# Mutating a minibinder against 4-hydroxy-4-methyl-2-oxoglutarate aldolase

The target was 4-hydroxy-4-methyl-2-oxoglutarate aldolase from Gammaproteobacteria, at a largely helical site.

Target sequence: MNTPDISDHYPNLPYLNGFISYGQIHRLAGELQTVYCPDDNSKVKSLLQSNGTGKVLFIDGQASNKVALLGDILATKAIKNNWLGIIVNGCVRDVEILRELPLCIFALGACPKKSSKKDRGEVGIPLKIQGININNGYWAYGDLNGILISKNELSF

Starting 90-residue minibinder: MVHRLRGKLLMMAMMLLFNIDDAVDSIETKSKKDYKKAKRLYKALRRAKTARQFIRRARAVAKVLKKFGHAELIEMTDELEKEFKKAGLN

Structure prediction before any mutation:
């Protein structure tokens, strides 16, 4: 069931738009691990080094276009550790490589500049994205149409 | 040159690169001198333009890292070299 079909079935689900698919896989569905990243992806690195089975990483870079929060090495770590996908409220880099990786990656755009590595950010805090509250443990259903957010796993 | 790879070859190259990246980070507190050398070699590896350069530079950084318990990086490099040769990339 793609996101339009899900939205027709659950018409009150909040959604995010404006995300672009950067990975080889264009669909994700899973439980969210959230992380707040103020132009610093240190916490992204820590999380992607851990077991991601059953999870989608939601990176809140506050829609910043000043740095990339994810590149080829971190995306490769996500694959190694079984993450279902990554959603970046911000930018990525190494897009030529990301396109060939077997991973679903959504982001707002590309930026060539790497982020700071000063251990800033916070794992698992509630986020507010495009006016929508997104808590750790919520669910995301994403494809080329957009990203639906749900408090709980949806039934089909 | 890595960005021109696809499929299995790309994945093998990326797995080698991420393991080297982790190993370089792990020695910063053990030897500042070797850390600086490994970082410089890793940057050169990332800039490799040919499969031959990539293998040579991967082997160079892996040799620095070997004395810190990362001996598997040489084996990974050798295996990737075999696959590059099978694909005619040398």
């Amino acid at each position: 069931m793609n996101t339009p079909d899900i939205s027709d079935h659950y018409p009150n689900l909040p959604y995010l738009n404006g995300f672009i698919s950067y990975g080889q896989i264009h669909r994700l569905a899973g439980e969210l691990q959230t992380v707040y990243c103020p132009d610093d992806n240190s916490k992204v690195k820590s999380l992607l080094q851990s077991n991601g089975t059953g999870k989608v990483l939601f990176i809140d870079g506050q829609a910043s276009n000043k740095v990339a929060l994810l590149g080829d090495i971190l995306a490769t770590k996500a694959i190694k550790n079984n993450w279902l996908g990554i959603i970046v409220n911000g930018c990525v880099r190494d897009v030529e490589i990301l396109r060939e990786l077997p991973l679903c990656i959504f982001a707002l755009g590309a930026c060539p500049k790497k982020s700071s590595k000063k251990d800033r950010g916070e794992v698992g805090i509630p986020l507010k994205i495009q006016g929508i509250n997104i808590n750790n443990g919520y669910w995301a259903y994403g494809d080329l149409n957009g990203i639906l957010i749900s408090k709980n796993e949806l039934s089909f | 040159m890595v960005h021109r790879l696809r499929g299995k070859l790309l994945m093998m190259a990326m797995m080698l690169l991420f393991n080297i990246d982790d190993a370089v980070d792990s020695i910063e507190t053990k030897s500042k001198k070797d850390y600086k050398k490994a970082k410089r070699l890793y940057k050169a590896l990332r800039r490799a333009k040919t499969a031959r350069q990539f293998i040579r530079r991967a082997r160079a950084v892996a040799k620095v890292l070997k004395k810190f318990g990362h001996a598997e990086l040489i084996e990974m490099t050798d295996e990737l070299e075999k696959e590059f040769k099978k694909a005619g990339l040398n």

The target site combined hydrophobic residues (Ile73, Ile79, Ile97, Leu101, Pro102) with polar Thr76, acidic Asp72 and Glu100, and basic Lys45, Lys77 and Lys80. The binder met it mainly with its first helix.

All structures and outcomes were computed, and none was confirmed by experiment. Each round mutated the best binder so far, called the parent, and was judged against it.

## Round 1: phenylalanine in place of Leu17, tyrosine in place of Phe18

This pair of mutations lowered predicted affinity. In the binder's first helix, Phe17 rested on target Ile73, which leucine had only grazed. However, Tyr18 lost target Thr76 while keeping Lys77 and Lys80, and binder Met14 lost Ile73. These losses may have outweighed the gain.

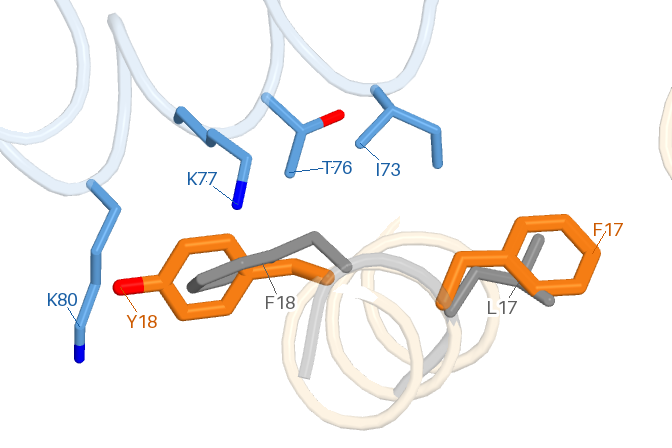
Phenylalanine in place of Leu17 and tyrosine in place of Phe18 near target Ile73, Thr76, Lys77 and Lys80, with old side chains gray, new ones orange and target residues blue. These views use one predicted model apiece and draw its polar contacts as dashes; the text counts only contacts that most of the models share.

## Round 2: serine in place of Met14, threonine in place of Phe18

With these smaller side chains, the modelled interaction got stronger, and both were carried forward. Ser14 kept target Thr76 but gave up Asp72, Ile73 and Ile97, while Thr18 kept Thr76 and Lys77 but left Lys80. Elsewhere on the helix, Leu10 reached target Ile97, Leu17 met Ile73, and Asn19 hydrogen-bonded to Lys80. Removing bulk may have let the helix settle better.

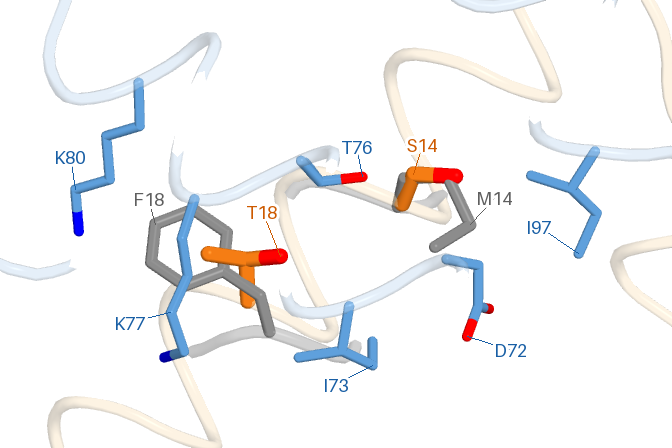
Serine in place of Met14 and threonine in place of Phe18 near target Asp72, Ile73, Thr76, Lys77, Lys80 and Ile97.

## Round 3: tryptophan in place of Asn19

Tryptophan here made predicted affinity far lower. Asn19 had hydrogen-bonded to target Lys80, but the mutant could not be placed reliably on the target, so its contacts offered no explanation.

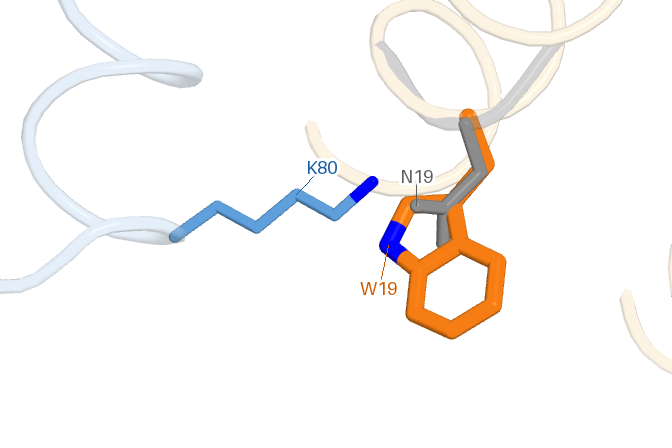
Tryptophan in place of Asn19 near target Lys80.

## Round 4: methionine in place of Ser14

Restoring methionine strengthened the modelled interaction and gave a new parent. Serine had touched only target Thr76, whereas the long, flexible methionine also covered Asp72, Ile73 and Ile97, probably outweighing binder Leu10's loss of Ile97. Only Thr18 now differed from the start, so it accounted for the net gain so far.

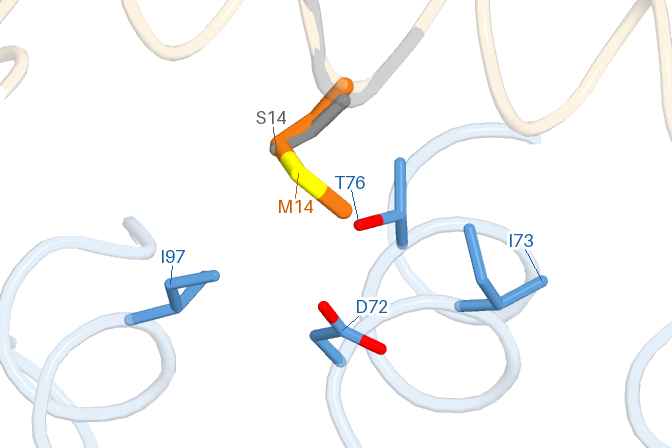
Methionine in place of Ser14 near target Asp72, Ile73, Thr76 and Ile97.

## Round 5: phenylalanine in place of Leu10

Phenylalanine left predicted affinity about the same, and the parent stayed. Leucine had lain against target Glu100, and the ring added Ile97 and Leu101. Binder Met14 lost target Ile73, however, perhaps cancelling the benefit.

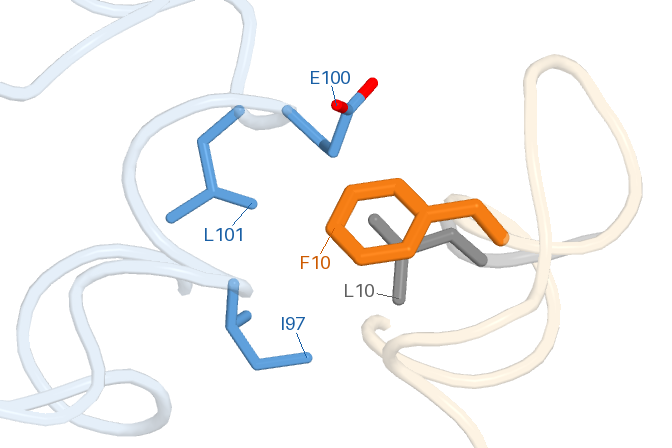
Phenylalanine in place of Leu10 near target Ile97, Glu100 and Leu101.

## Round 6: leucine in place of Met15, glutamate in place of Asp21

The modelled interaction got weaker with these first-helix mutations. Met15 had contacted target Thr76 and Lys80, but leucine merely brushed Thr76. Glu21 preserved the salt bridge to target Lys77 and lost aspartate's contact with Ile73. Either loss of packing could have been responsible.

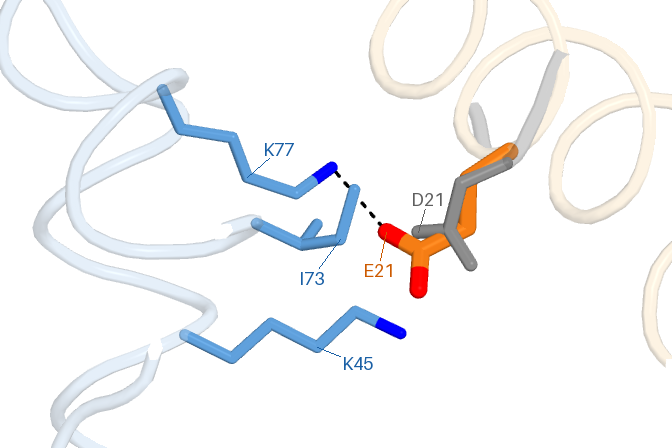
Glutamate in place of Asp21 near target Lys45, Ile73 and Lys77.

## Round 7: arginine in place of Lys37

Exchanging these basic residues made no appreciable difference to predicted affinity, and lysine stayed. Neither side chain made lasting contact with the target from this second-helix position.

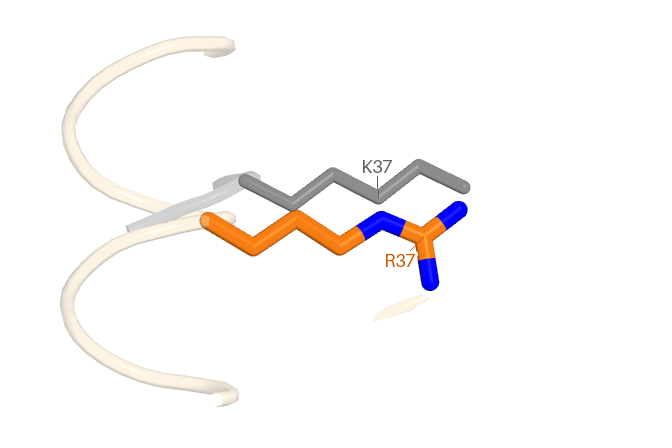
Arginine in place of Lys37, with no target residue near enough to show.

## Round 8: methionine in place of His3

With methionine in this binder loop, the modelled interaction held steady, and the parent was retained. Both side chains leaned on target Ile97, so the greater hydrophobicity brought no new partner.

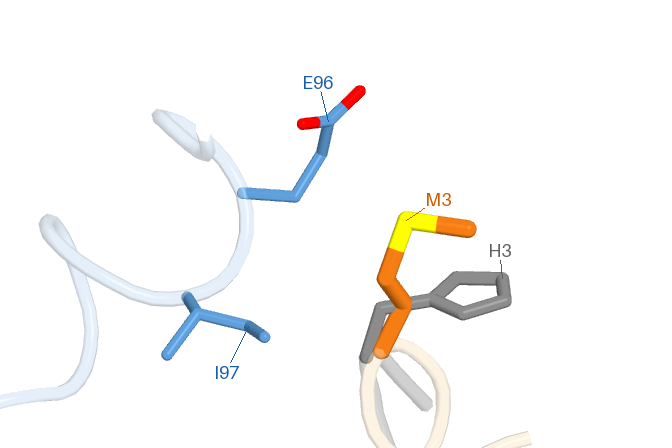
Methionine in place of His3 near target Glu96 and Ile97.

## Round 9: methionine in place of Tyr42

Predicted affinity hardly moved with this second-helix mutation, which was set aside. Tyrosine had only skimmed target Ile73, and methionine made no consistent contact, so there was apparently little to lose.

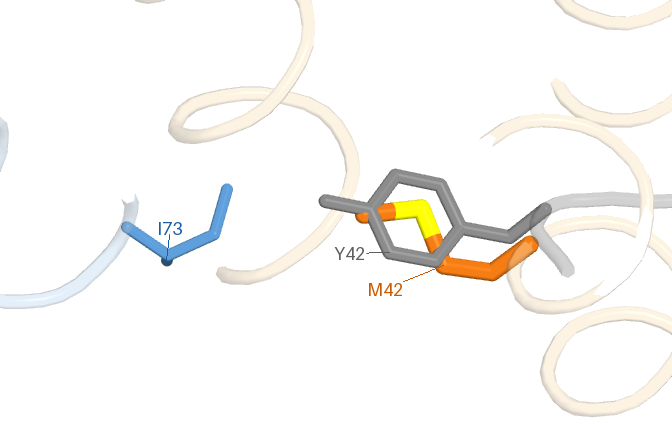
Methionine in place of Tyr42 near target Ile73.

## Round 10: tyrosine in place of both Leu10 and Arg46

The two tyrosines made the modelled interaction much weaker. In the second helix, Tyr46 still touched target Ile73 but replaced the salt bridge to Asp72 with a hydrogen bond and packing. Tyr10 shifted from target Glu100 to Ile97 and Leu101, while binder Met14 lost Ile97 and binder Asp21 lost Ile73. Lost charge pairing or crowding may have mattered, but neither mutation was tested alone.

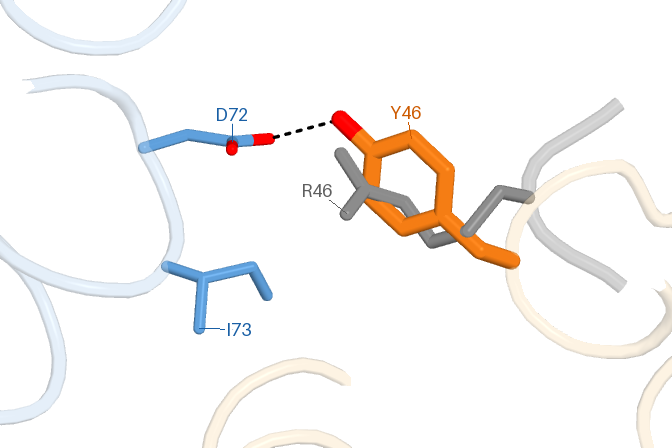
Tyrosine in place of Arg46 near target Asp72 and Ile73.

## Round 11: lysine in place of Arg6, isoleucine in place of Met11

Together these left predicted affinity essentially unchanged, and neither was kept. In the binder loop, Lys6 maintained arginine's salt bridge to target Glu100 and also lay against it. Met11 had rested on target Pro102, whereas isoleucine only grazed Glu100, Leu101 and Pro102, suggesting that close packing here mattered little.

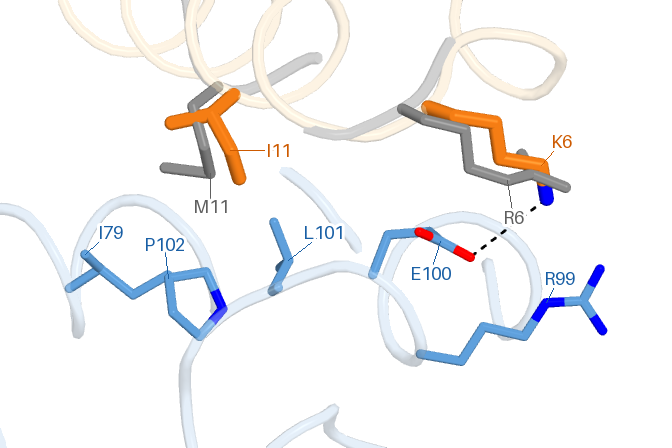
Lysine in place of Arg6 and isoleucine in place of Met11 near target Glu100, Leu101 and Pro102.

## Round 12: arginine in place of Leu10

Predicted affinity was far lower with arginine here. Leucine's packing against target Glu100 gave way to a salt bridge with it and a hydrogen bond to the backbone of target Glu96. These favorable-looking contacts did not explain the drop, although stripping water from a charged group can cost more than its new bonds repay.

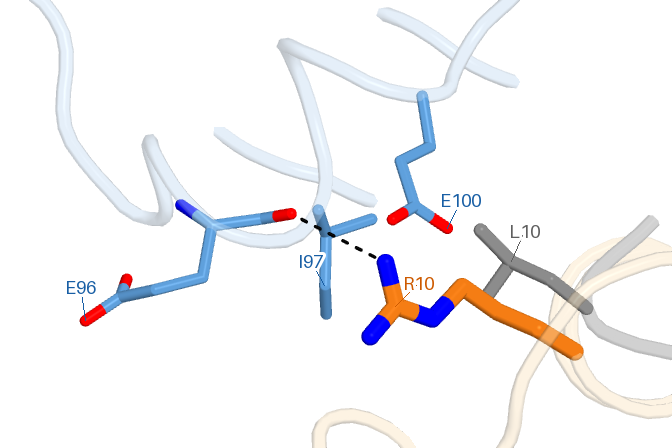
Arginine in place of Leu10 near target Glu96, Ile97 and Glu100.

## Round 13: valine in place of Met11

The modelled interaction was about as strong with valine, so methionine remained. The shorter side chain traded packing on target Pro102 for glancing contact with it and Glu100. Binder Gly7 gained a backbone hydrogen bond to target Glu100 and binder Leu10 reached Ile97, while binder Asp21 lost Ile73. These shifts may have balanced out.

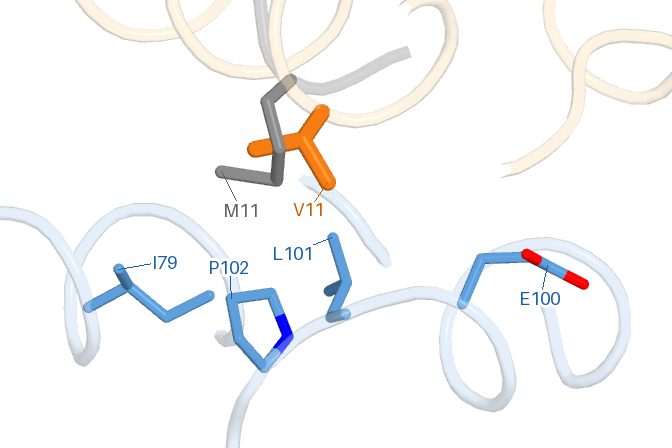
Valine in place of Met11 near target Ile79, Glu100, Leu101 and Pro102.

## Round 14: alanine in place of Thr18, phenylalanine in place of Tyr42

This pair raised predicted affinity, and both entered the parent. Thr18 had by then contacted only target Lys77, whereas alanine fitted against Thr76 too, and binder Asp21 gained packing on Lys77. Phe42, like tyrosine, scarcely reached target Ile73. The contacts pointed toward a closer fit around alanine, but the two effects were not separated.

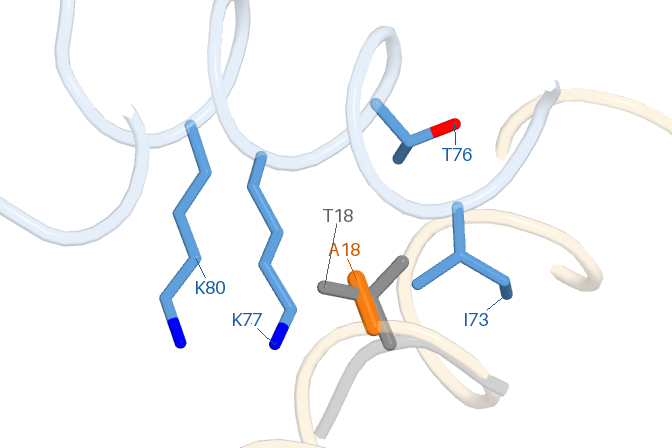
Alanine in place of Thr18 near target Ile73, Thr76, Lys77 and Lys80.

## Round 15: tryptophan in place of Asn19

On this parent, tryptophan left the modelled interaction much as it was and was not adopted. Its ring lay against target Lys80, replacing asparagine's hydrogen bond. Since round 3, the parent had acquired Met14, Ala18 and Phe42, and a better-seated binder may have tolerated the bulk more easily.

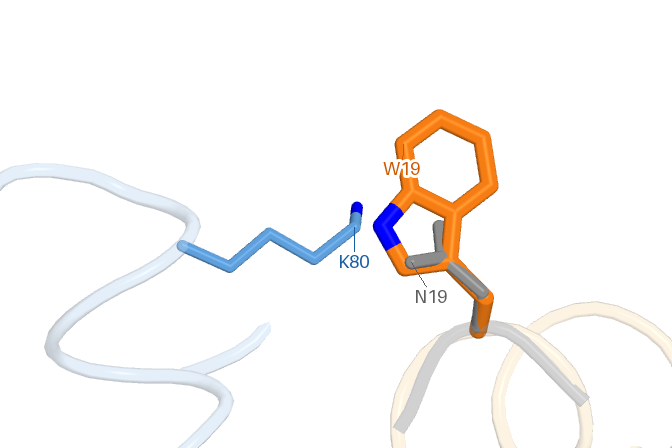
Tryptophan in place of Asn19 beside target Lys80.

## Round 16: arginine in place of His3, tryptophan in place of Met14

Predicted affinity stayed level with these mutations, and the parent stood. Arg3 exchanged contact with target Ile97 for salt bridges to Asp94 and Glu96. Trp14 kept target Asp72 and Ile97 and added a hydrogen bond to Asp72, but lost Ile73 and Thr76. Binder Met11 also reached target Ile79, so gains plausibly offset losses.

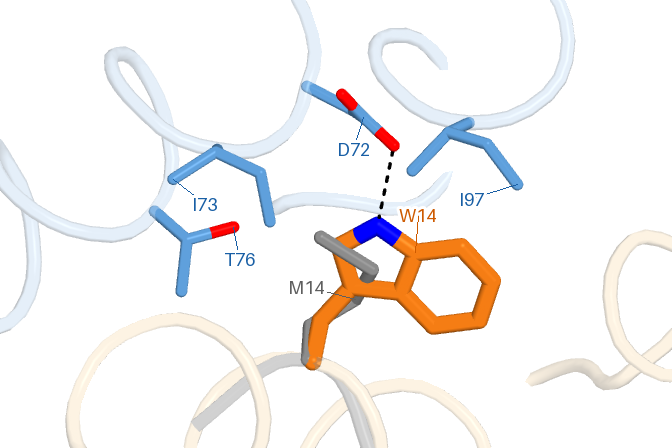
Tryptophan in place of Met14 near target Asp72, Ile73, Thr76 and Ile97.

## Round 17: histidine in place of both Arg6 and Arg46

The two histidines had little effect on the modelled interaction and were not retained. Hydrogen bonds replaced the salt bridges from binder position 6 to target Glu100 and from position 46 to target Asp72, and His46 still touched Ile73. A polar partner for each acid appeared sufficient.

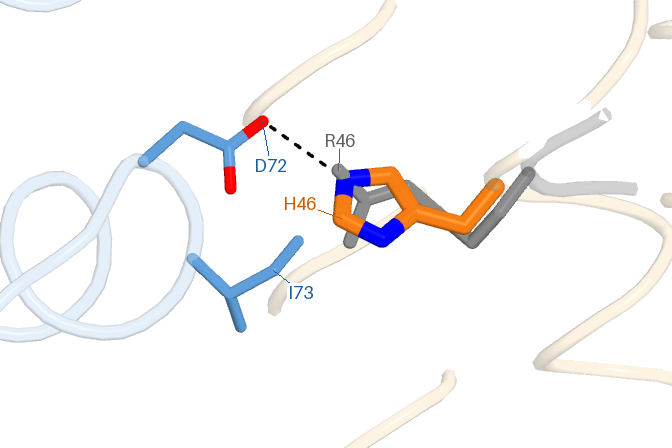
Histidine in place of Arg46 near target Asp72 and Ile73.

## The resulting design

The best design came from round 14, with alanine in place of the original Phe18 and phenylalanine in place of Tyr42. Its predicted affinity was far higher than that of the start, and its interface was modelled with confidence.

Final sequence: MVHRLRGKLLMMAMMLLANIDDAVDSIETKSKKDYKKAKRLFKALRRAKTARQFIRRARAVAKVLKKFGHAELIEMTDELEKEFKKAGLN

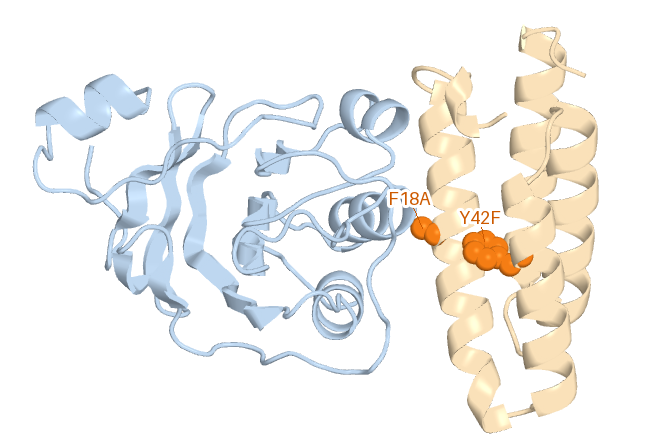
The whole final complex, with the target pale blue, the binder pale orange and the changed side chains, Ala18 and Phe42, as orange spheres.

## What this target wants from a binder

The predictions favored a helix with a small side chain at binder position 18, facing target Thr76 and Lys77, and a long hydrophobic one at position 14, spanning Asp72, Ile73, Thr76 and Ile97. Binder Leu10, Met15 and Leu17 supplied the surrounding packing.

Around this patch, the favored design matched the target's charges. Binder Asp21, Asp22 and Asp25 paired with the target's Lys45, Lys77 and Lys80 group, and binder Asn19 hydrogen-bonded to Lys80. Binder Arg6 and Arg46 met target Glu100 and Asp72, though histidines served about equally well. Binder positions 3, 11, 37 and 42 tolerated the mutations tried.

The predictions argued against aromatic bulk at binder position 18 and arginine at 10, while tryptophan at 19 was neutral at best. Tyrosines at 10 and 46, and leucine at 15 with glutamate at 21, were disfavored as pairs. Overall, a close fit of the whole helix appeared to matter more than extra contacts from any single side chain.